Binder mutants against the TnpV protein

The target was the TnpV protein from Eubacteriales.

Target sequence: MTDQKLIAGIFNDFLGLYTGKIQTGIRPLIEKYKNHPMLMGLLSNLDEAAKIQAPKAMKEIYSFYKEYRGRDLEDADWKELTEKARQISAGWEENEWVRRIVLEMISLLDPDDAERRRIALEVEKEMEAAEQKMNAA

Starting binder, the first baseline: SPPSPTEREFNALFQQLIQALIRAKTDNSPAQQEKIRRLLRAQLALIAQMQREDPKDPIPAAYHEIITNRDKRFQ

Predicted complex (target, then binder):
């Protein structure tokens, strides 16, 4: 299964569960996707997901993934990608569910596992700093 | 294989929890908050029961993590 088809499957199955169209519970998803970090991220912080239009946020986040997946990403692309991740987080008022899913997407986009982890940590630190400025204001 | 009666009840309450959380955006009444608390307590009890019924099953631990990791402010 290609990475894009895998992520689309996870998103579609989660939406089915979230909207009640699928009522078989969480177990079939865990068995199908083996506790994939994206699946676990979607299932966590559901009280945060409920505060927003989760399907709309998921569509935006998936489009972000599609824009960059499968590309040979250069430094300028990573800088652009990082800025778009911050914009998505800011556009959803730093919603913790959205932040978790965006960070998982960044981790999936980098073919170099060490570089993926480094970039995801940088974005997480920038998002935390932005959140603390909002809370301090 | 089909889920146990305990897991079927957990699945039903999980769907009710999702709907209660969504409703809470526009209904912040004490009754709605108590409904959410009752659902969470019932689900935690069902997770513990699933673990007693089949200690080798790793899935209830994942349910526990999903339910308790909902609000990082309490972590």
């Amino acid at each position: 299964m290609t990475d894009q088809k895998l992520i689309a499957g996870i998103f579609n199955d989660f939406l089915g569960l979230y909207t009640g169209k699928i009522q078989t519970g969480i177990r079939p998803l865990i068995e199908k996707y083996k506790n994939h970090p994206m699946l676990m991220g979607l299932l966590s912080n559901l009280d945060e997901a409920a505060k927003i239009q989760a399907p709309k946020a998921m569509k935006e986040i998936y489009s972000f993934y599609k824009e960059y997946r499968g590309r040979d990403l250069e430094d300028a692309d990573w800088k652009e990608l990082t800025e778009k991740a911050r914009q998505i987080s800011a556009g959803w008022e730093e919603n913790e569910w959205v932040r978790r899913i965006v960070l998982e997407m960044i981790s999936l986009l980098d073919p170099d596992d060490a570089e993926r982890r480094r970039i995801a940590l940088e974005v997480e630190k920038e998002m935390e700093a932005a959140e603390q400025k909002m809370n301090a204001a | 294989s089909p889920p146990s009666p305990t897991e079927r009840e957990f699945n039903a309450l999980f769907q009710q929890l999702i709907q209660a959380l969504i409703r809470a955006k526009t209904d912040n009444s004490p009754a709605q908050q108590e409904k959410i608390r009752r659902l969470l307590r019932a689900q935690l009890a069902l997770i513990a029961q699933m673990q007693r019924e089949d200690p080798k099953d790793p899935i209830p631990a994942a349910y526990h993590e999903i339910i308790t990791n909902r609000d990082k402010r309490f972590q």

All structures and changes in binding were predicted by computation, and none was confirmed by measurement.

When Ile59→Trp was introduced into the baseline, predicted binding was greatly weakened. Ile59, in the binder's third helix, had rested against target Arg27 and Ile30. Tryptophan also reached target Glu31, but binder Glu7 lost its packing against Arg27, and binder Ile66 left target Ile26 and Met40. The large ring probably displaced its neighbours.

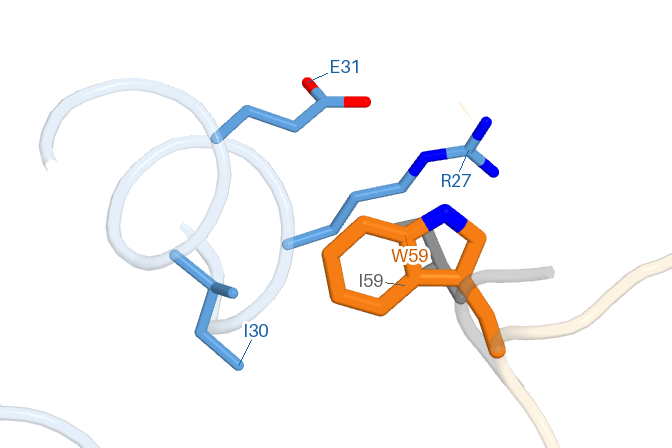
Ile59→Trp beside target Arg27, Ile30 and Glu31, with the old side chain gray, the new one orange and target residues blue. Each close-up shows one of several predicted models, with close polar atoms joined by dashes; the description keeps to bonds found in a majority of the models.

With Asp57→Ser, the computed affinity fell sharply. Asp57, in a binder loop, had formed a salt bridge with target Arg27. The short, neutral serine made no lasting contact, suggesting that the charge pairing mattered.

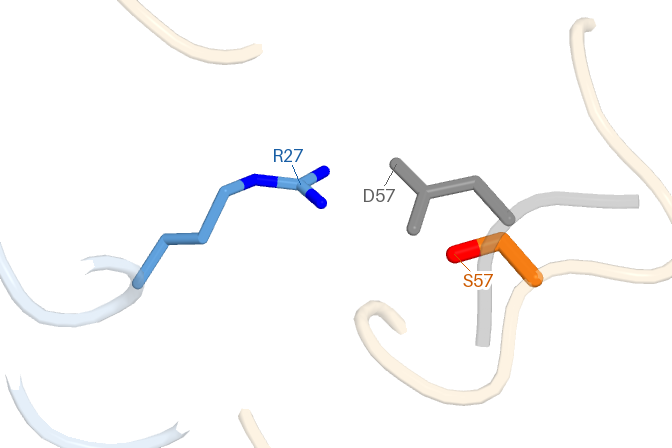
Asp57→Ser beside target Arg27.

Glu7→Arg seemed to hurt predicted binding badly. Glu7, in the binder's first helix, had lain against target Arg27 and formed another salt bridge with it. The mutant could not be placed reliably on the target, plausibly because like charges now faced each other.

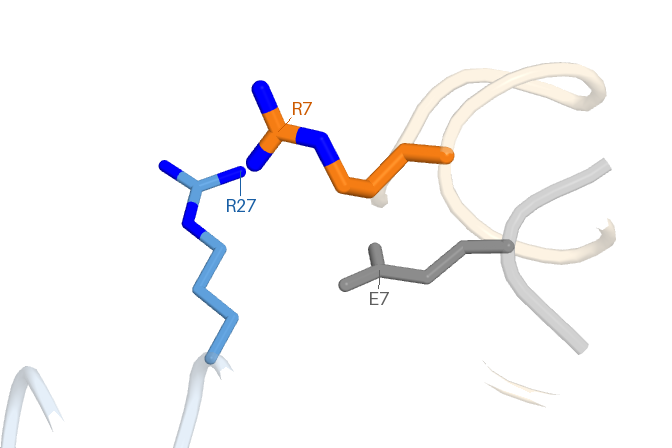
Glu7→Arg beside target Arg27.

The Glu7→Tyr/Phe14→Glu mutant was predicted to bind far worse. No dependable binding arrangement emerged. One replacement removed an acid from target Arg27, and the other put a charge where Phe14, in the first helix, had met target Leu17, Ile26 and Leu46. Either could have been responsible.

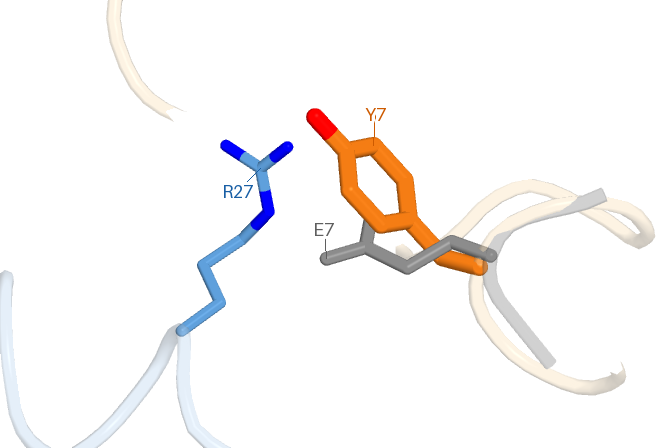
Glu7→Tyr near target Arg27, with the mutant overlaid on the baseline pose.

When Glu7→Asn/Asp57→Glu was introduced, modelled binding was severely weakened. The binder's position again became uncertain. Both partners of target Arg27 had changed, one losing its charge and the other gaining length, so the mutant did not show whether glutamate alone would serve at position 57.

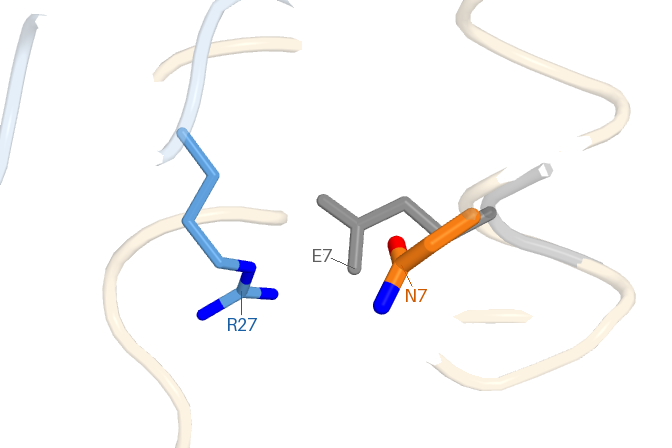
Glu7→Asn near target Arg27, with the mutant overlaid on the baseline pose.

With Phe14→Tyr/Ile22→Phe, the predicted affinity fell. Tyr14 kept target Ile26 and Leu46 and hydrogen-bonded to the backbone of target Leu43, but lost Leu17. Further along the first helix, Ile22 had touched target Tyr18 and Ala50, whereas phenylalanine only grazed Ala50. The new hydrogen bond apparently did not offset the altered packing, though the two replacements could not be judged separately.

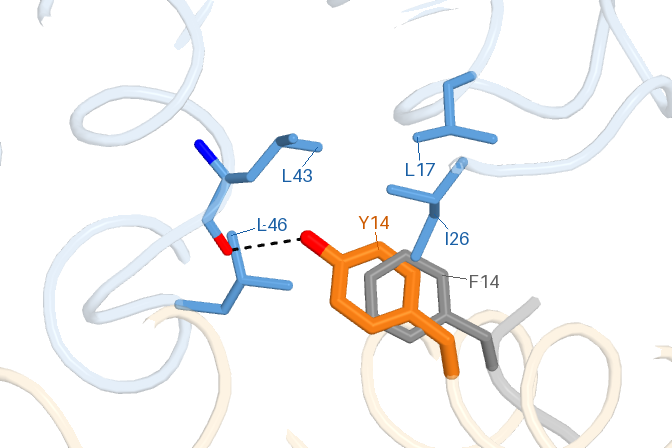
Phe14→Tyr among target Leu17, Ile26, Leu43 and Leu46.

Ile66→Arg appeared very harmful to computed binding. Ile66, in the third helix, had sat against target Ile26, Met40 and Leu43, and the mutant had no trustworthy placement. A long, charged side chain probably suited this nonpolar patch poorly.

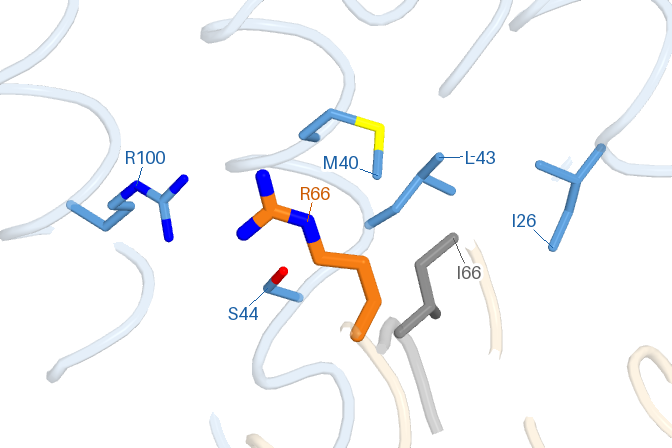
Ile66→Arg near target Ile26, Met40, Leu43, Ser44 and Arg100, with the mutant overlaid on the baseline pose.

The Thr26→Glu/Asp71→Phe mutant was predicted to bind better. Binder position 26, in the first helix, made no persistent contact before or after. In the third helix, Asp71 had only brushed target Asn45, while Phe71 lay against target Asp47. Binder Arg70 gained contact with target Ser44, a hydrogen bond to Asn45 and a salt bridge with Glu96. Removing an acid near Asp47 may have helped, but neither replacement was tested alone. This mutant became the baseline.

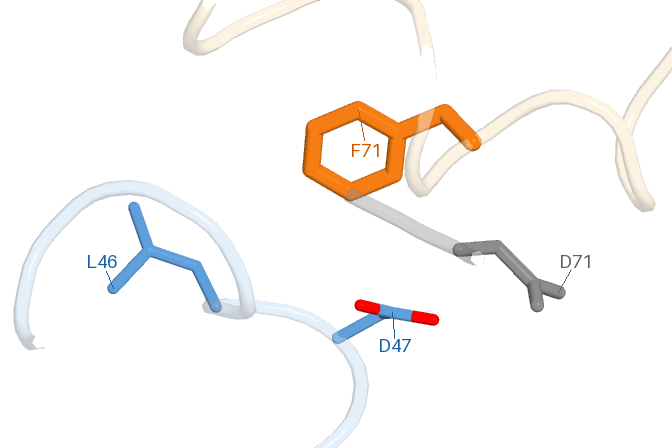
Asp71→Phe beside target Leu46 and Asp47, with the previous binder overlaid on the new pose.

When Phe10→Trp/Leu21→Phe was introduced, predicted binding was weakened. In the first helix, Trp10 leaned on target Ile26, which Phe10 had hardly reached, and Phe21 kept leucine's contacts with target Leu46 and Asp47. Binder Phe74 gained Asp47, but Ile22, Arg70 and Phe71 lost their packing against target Tyr18, Ser44 and Asp47, respectively. The combined bulk may have shifted the helices.

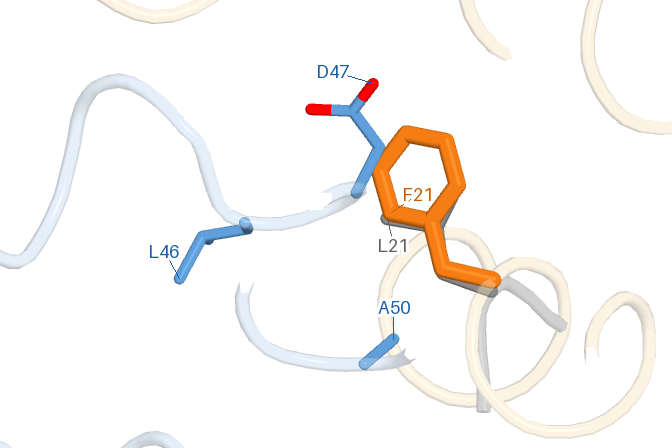
Leu21→Phe beside target Leu46, Asp47 and Ala50.

With Ile22→Lys, the computed affinity stayed about where it was. Lysine gave up target Ala50 but remained against target Tyr18 and hydrogen-bonded to its backbone, while binder Arg73 lost its packing against target Asp47. Position 22 apparently did not require a hydrophobic residue. The baseline was kept.

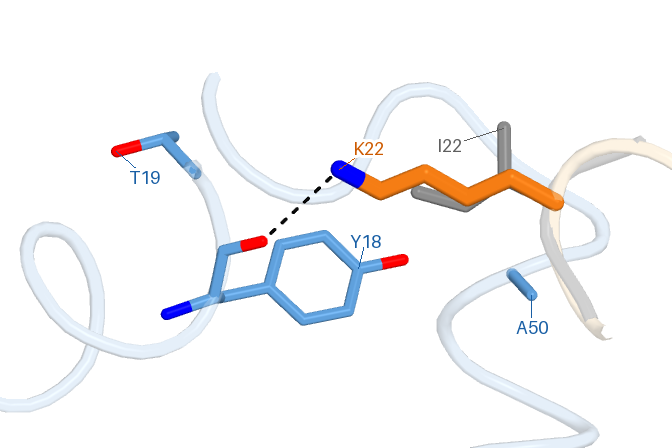
Ile22→Lys beside target Tyr18, Thr19 and Ala50.

Glu65→Gln seemed not to matter for predicted binding and was not retained. Neither side chain at this third-helix position held a stable contact, which may explain why the charge was dispensable. Binder Arg70 shifted its packing from target Ser44 to Asp47.

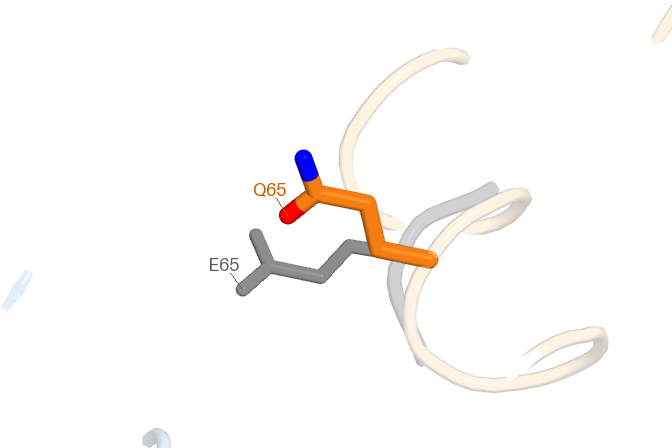
Glu65→Gln, with no target residue close enough to be drawn.

The Arg70→Ile mutant bound the target better in the prediction. This third-helix position gave up its contacts with target Ser44 and Asn45 and its salt bridge with Glu96, and settled against target Leu46 and Asp47. Binder Ile18 gained target Leu17, Tyr63 gained target Ile30, and Asn69 hydrogen-bonded to the backbone of target Ser44. Binder Gln15 lost its backbone hydrogen bond to Leu17, while Ile22 and Ile66 left target Ala50 and Ile26, respectively. Compact nonpolar packing beside Leu46 may have been worth more than a flexible arginine's polar bonds. This mutant became the baseline.

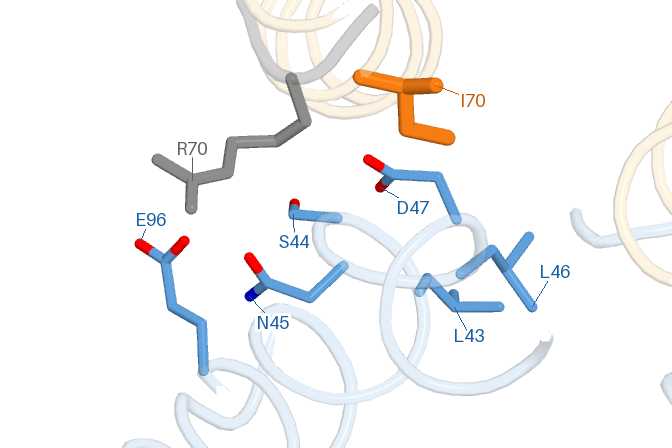
Arg70→Ile beside target Leu43, Ser44, Asn45, Leu46, Asp47 and Glu96.

When Lys25→Glu was introduced, modelled binding was essentially unchanged, so the baseline stood. Both side chains at this first-helix position lay against target Lys51, and no salt bridge appeared despite the now opposite charges. Binder Tyr63 lost its hydrogen bond to the backbone of target Arg27 at no evident net cost.

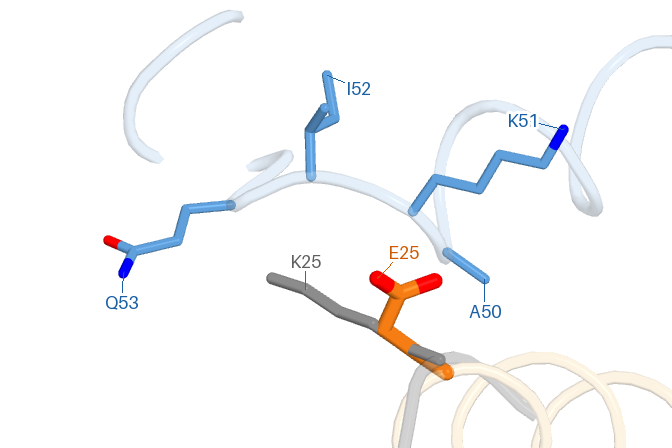
Lys25→Glu beside target Ala50, Lys51, Ile52 and Gln53.

With Ile59→Ala, the predicted affinity held roughly level, and isoleucine was kept. Alanine lost target Ile30 and scarcely reached Arg27. Binder Phe10 and Ile66 gained target Ile26, perhaps compensating for this and for contacts lost by Glu7, Ile18 and Tyr63. Taken with the tryptophan mutant, this suggested that position 59 tolerated shrinking better than enlargement.

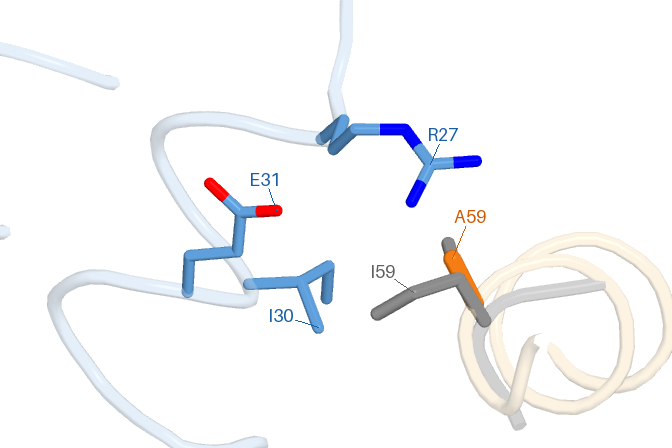
Ile59→Ala beside target Arg27, Ile30 and Glu31.

Ile22→Glu seemed to make little difference to computed binding and was set aside. A hydrogen bond to target Tyr18 took the place of isoleucine's packing. Since either charge was accepted, this position probably lay at a solvent-exposed edge.

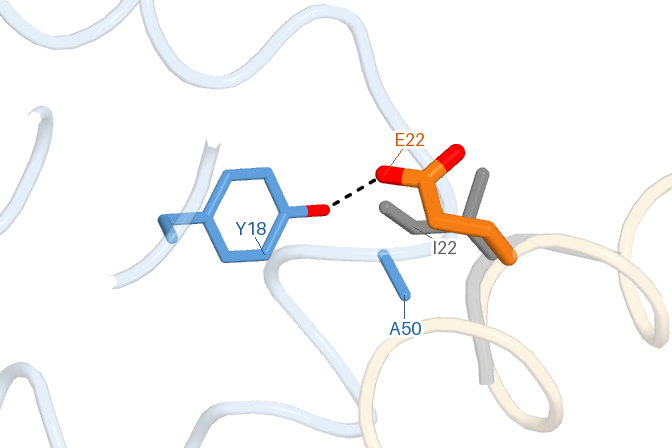
Ile22→Glu beside target Tyr18 and Ala50.

The Gln15→Ile mutant was predicted to bind about as well as the baseline, which stayed in place. Gln15, in the first helix, had only skimmed target Leu17, Gly20 and Ile22, while isoleucine met target Gln23. Binder Asn69 gained a hydrogen bond to target Asn45 and Tyr63 lost its bond to target Arg27, so the changes may have cancelled.

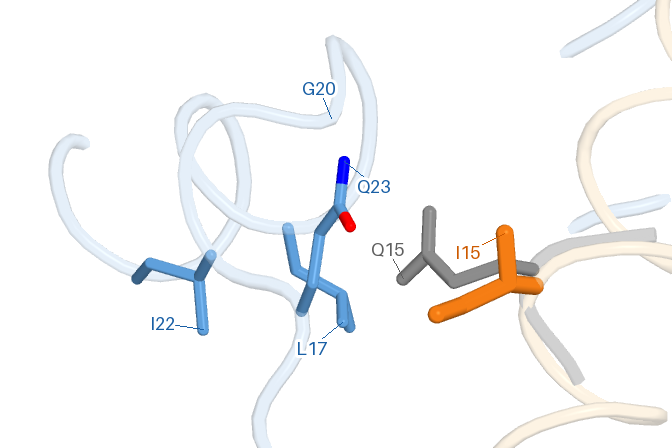
Gln15→Ile among target Leu17, Gly20, Ile22 and Gln23.

When Asn11→Gln/Ile66→Val was introduced, predicted binding barely moved, and the pair was not adopted. Position 11, in the first helix, stayed against target Gly25. Val66 kept target Leu43 but lost Met40. Unlike arginine, valine preserved the site's nonpolar character, which may explain the tolerance.

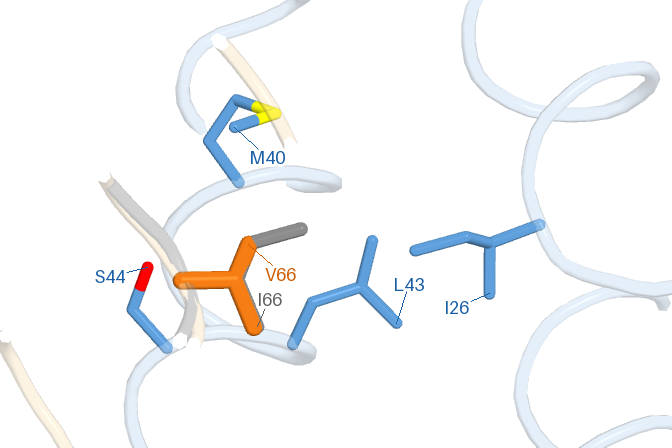
Ile66→Val beside target Ile26, Met40, Leu43 and Ser44.

With Lys25→Ala, the computed affinity remained much the same, and lysine was kept. Even alanine touched target Lys51, suggesting, together with the glutamate mutant, that neither length nor charge counted for much here.

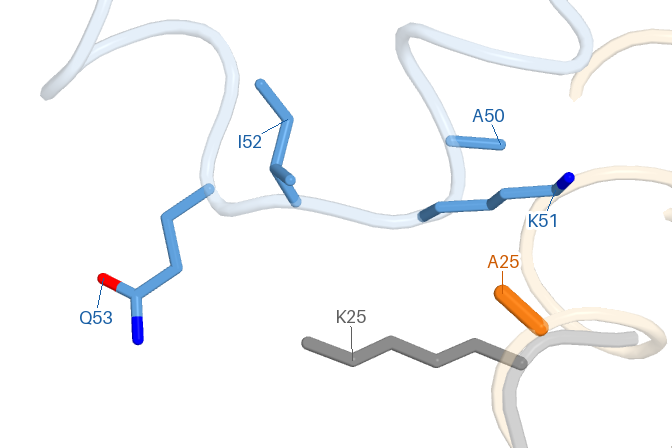
Lys25→Ala beside target Ala50, Lys51, Ile52 and Gln53.

The best design carried Thr26→Glu/Arg70→Ile/Asp71→Phe. It was predicted to bind far better than the starting binder, with a confidently modelled interface.

Final sequence: SPPSPTEREFNALFQQLIQALIRAKEDNSPAQQEKIRRLLRAQLALIAQMQREDPKDPIPAAYHEIITNIFKRFQ

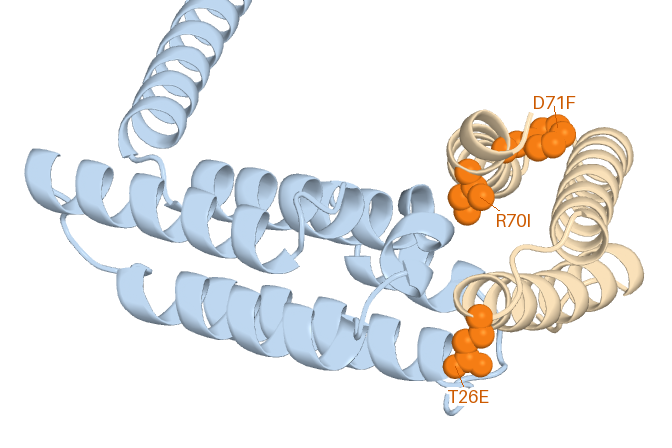
The final complex, with the target pale blue, the binder pale orange and side chains that differ from the start shown as orange spheres.

Overall, the predictions favored acidic residues at binder positions 7 and 57, both paired with target Arg27. They also favored nonpolar side chains along the target's hydrophobic surface: Phe14 against Leu17, Ile26 and Leu46, isoleucine or valine at 66 against Leu43, and Leu21 and Ile70 against Leu46 and Asp47. The support for Phe14, Leu21 and Val66 came only from paired replacements, as did that for Glu26 and Phe71, and Phe71 was not among the final design's main contacts.

Binder Ile18, Tyr63, Asn69, Arg73 and Phe74 also contributed to the modelled interface, with Arg73 forming salt bridges to target Asp47 and Glu96, but none was varied. Positions 15, 22, 25 and 65 accepted the single replacements tried, and position 59 accepted a smaller side chain. The predictions argued against removing or reversing the negative charges beside target Arg27, placing arginine at 66 or tryptophan at 59, and, less certainly, enlarging several residues at once on the contact face of the first helix.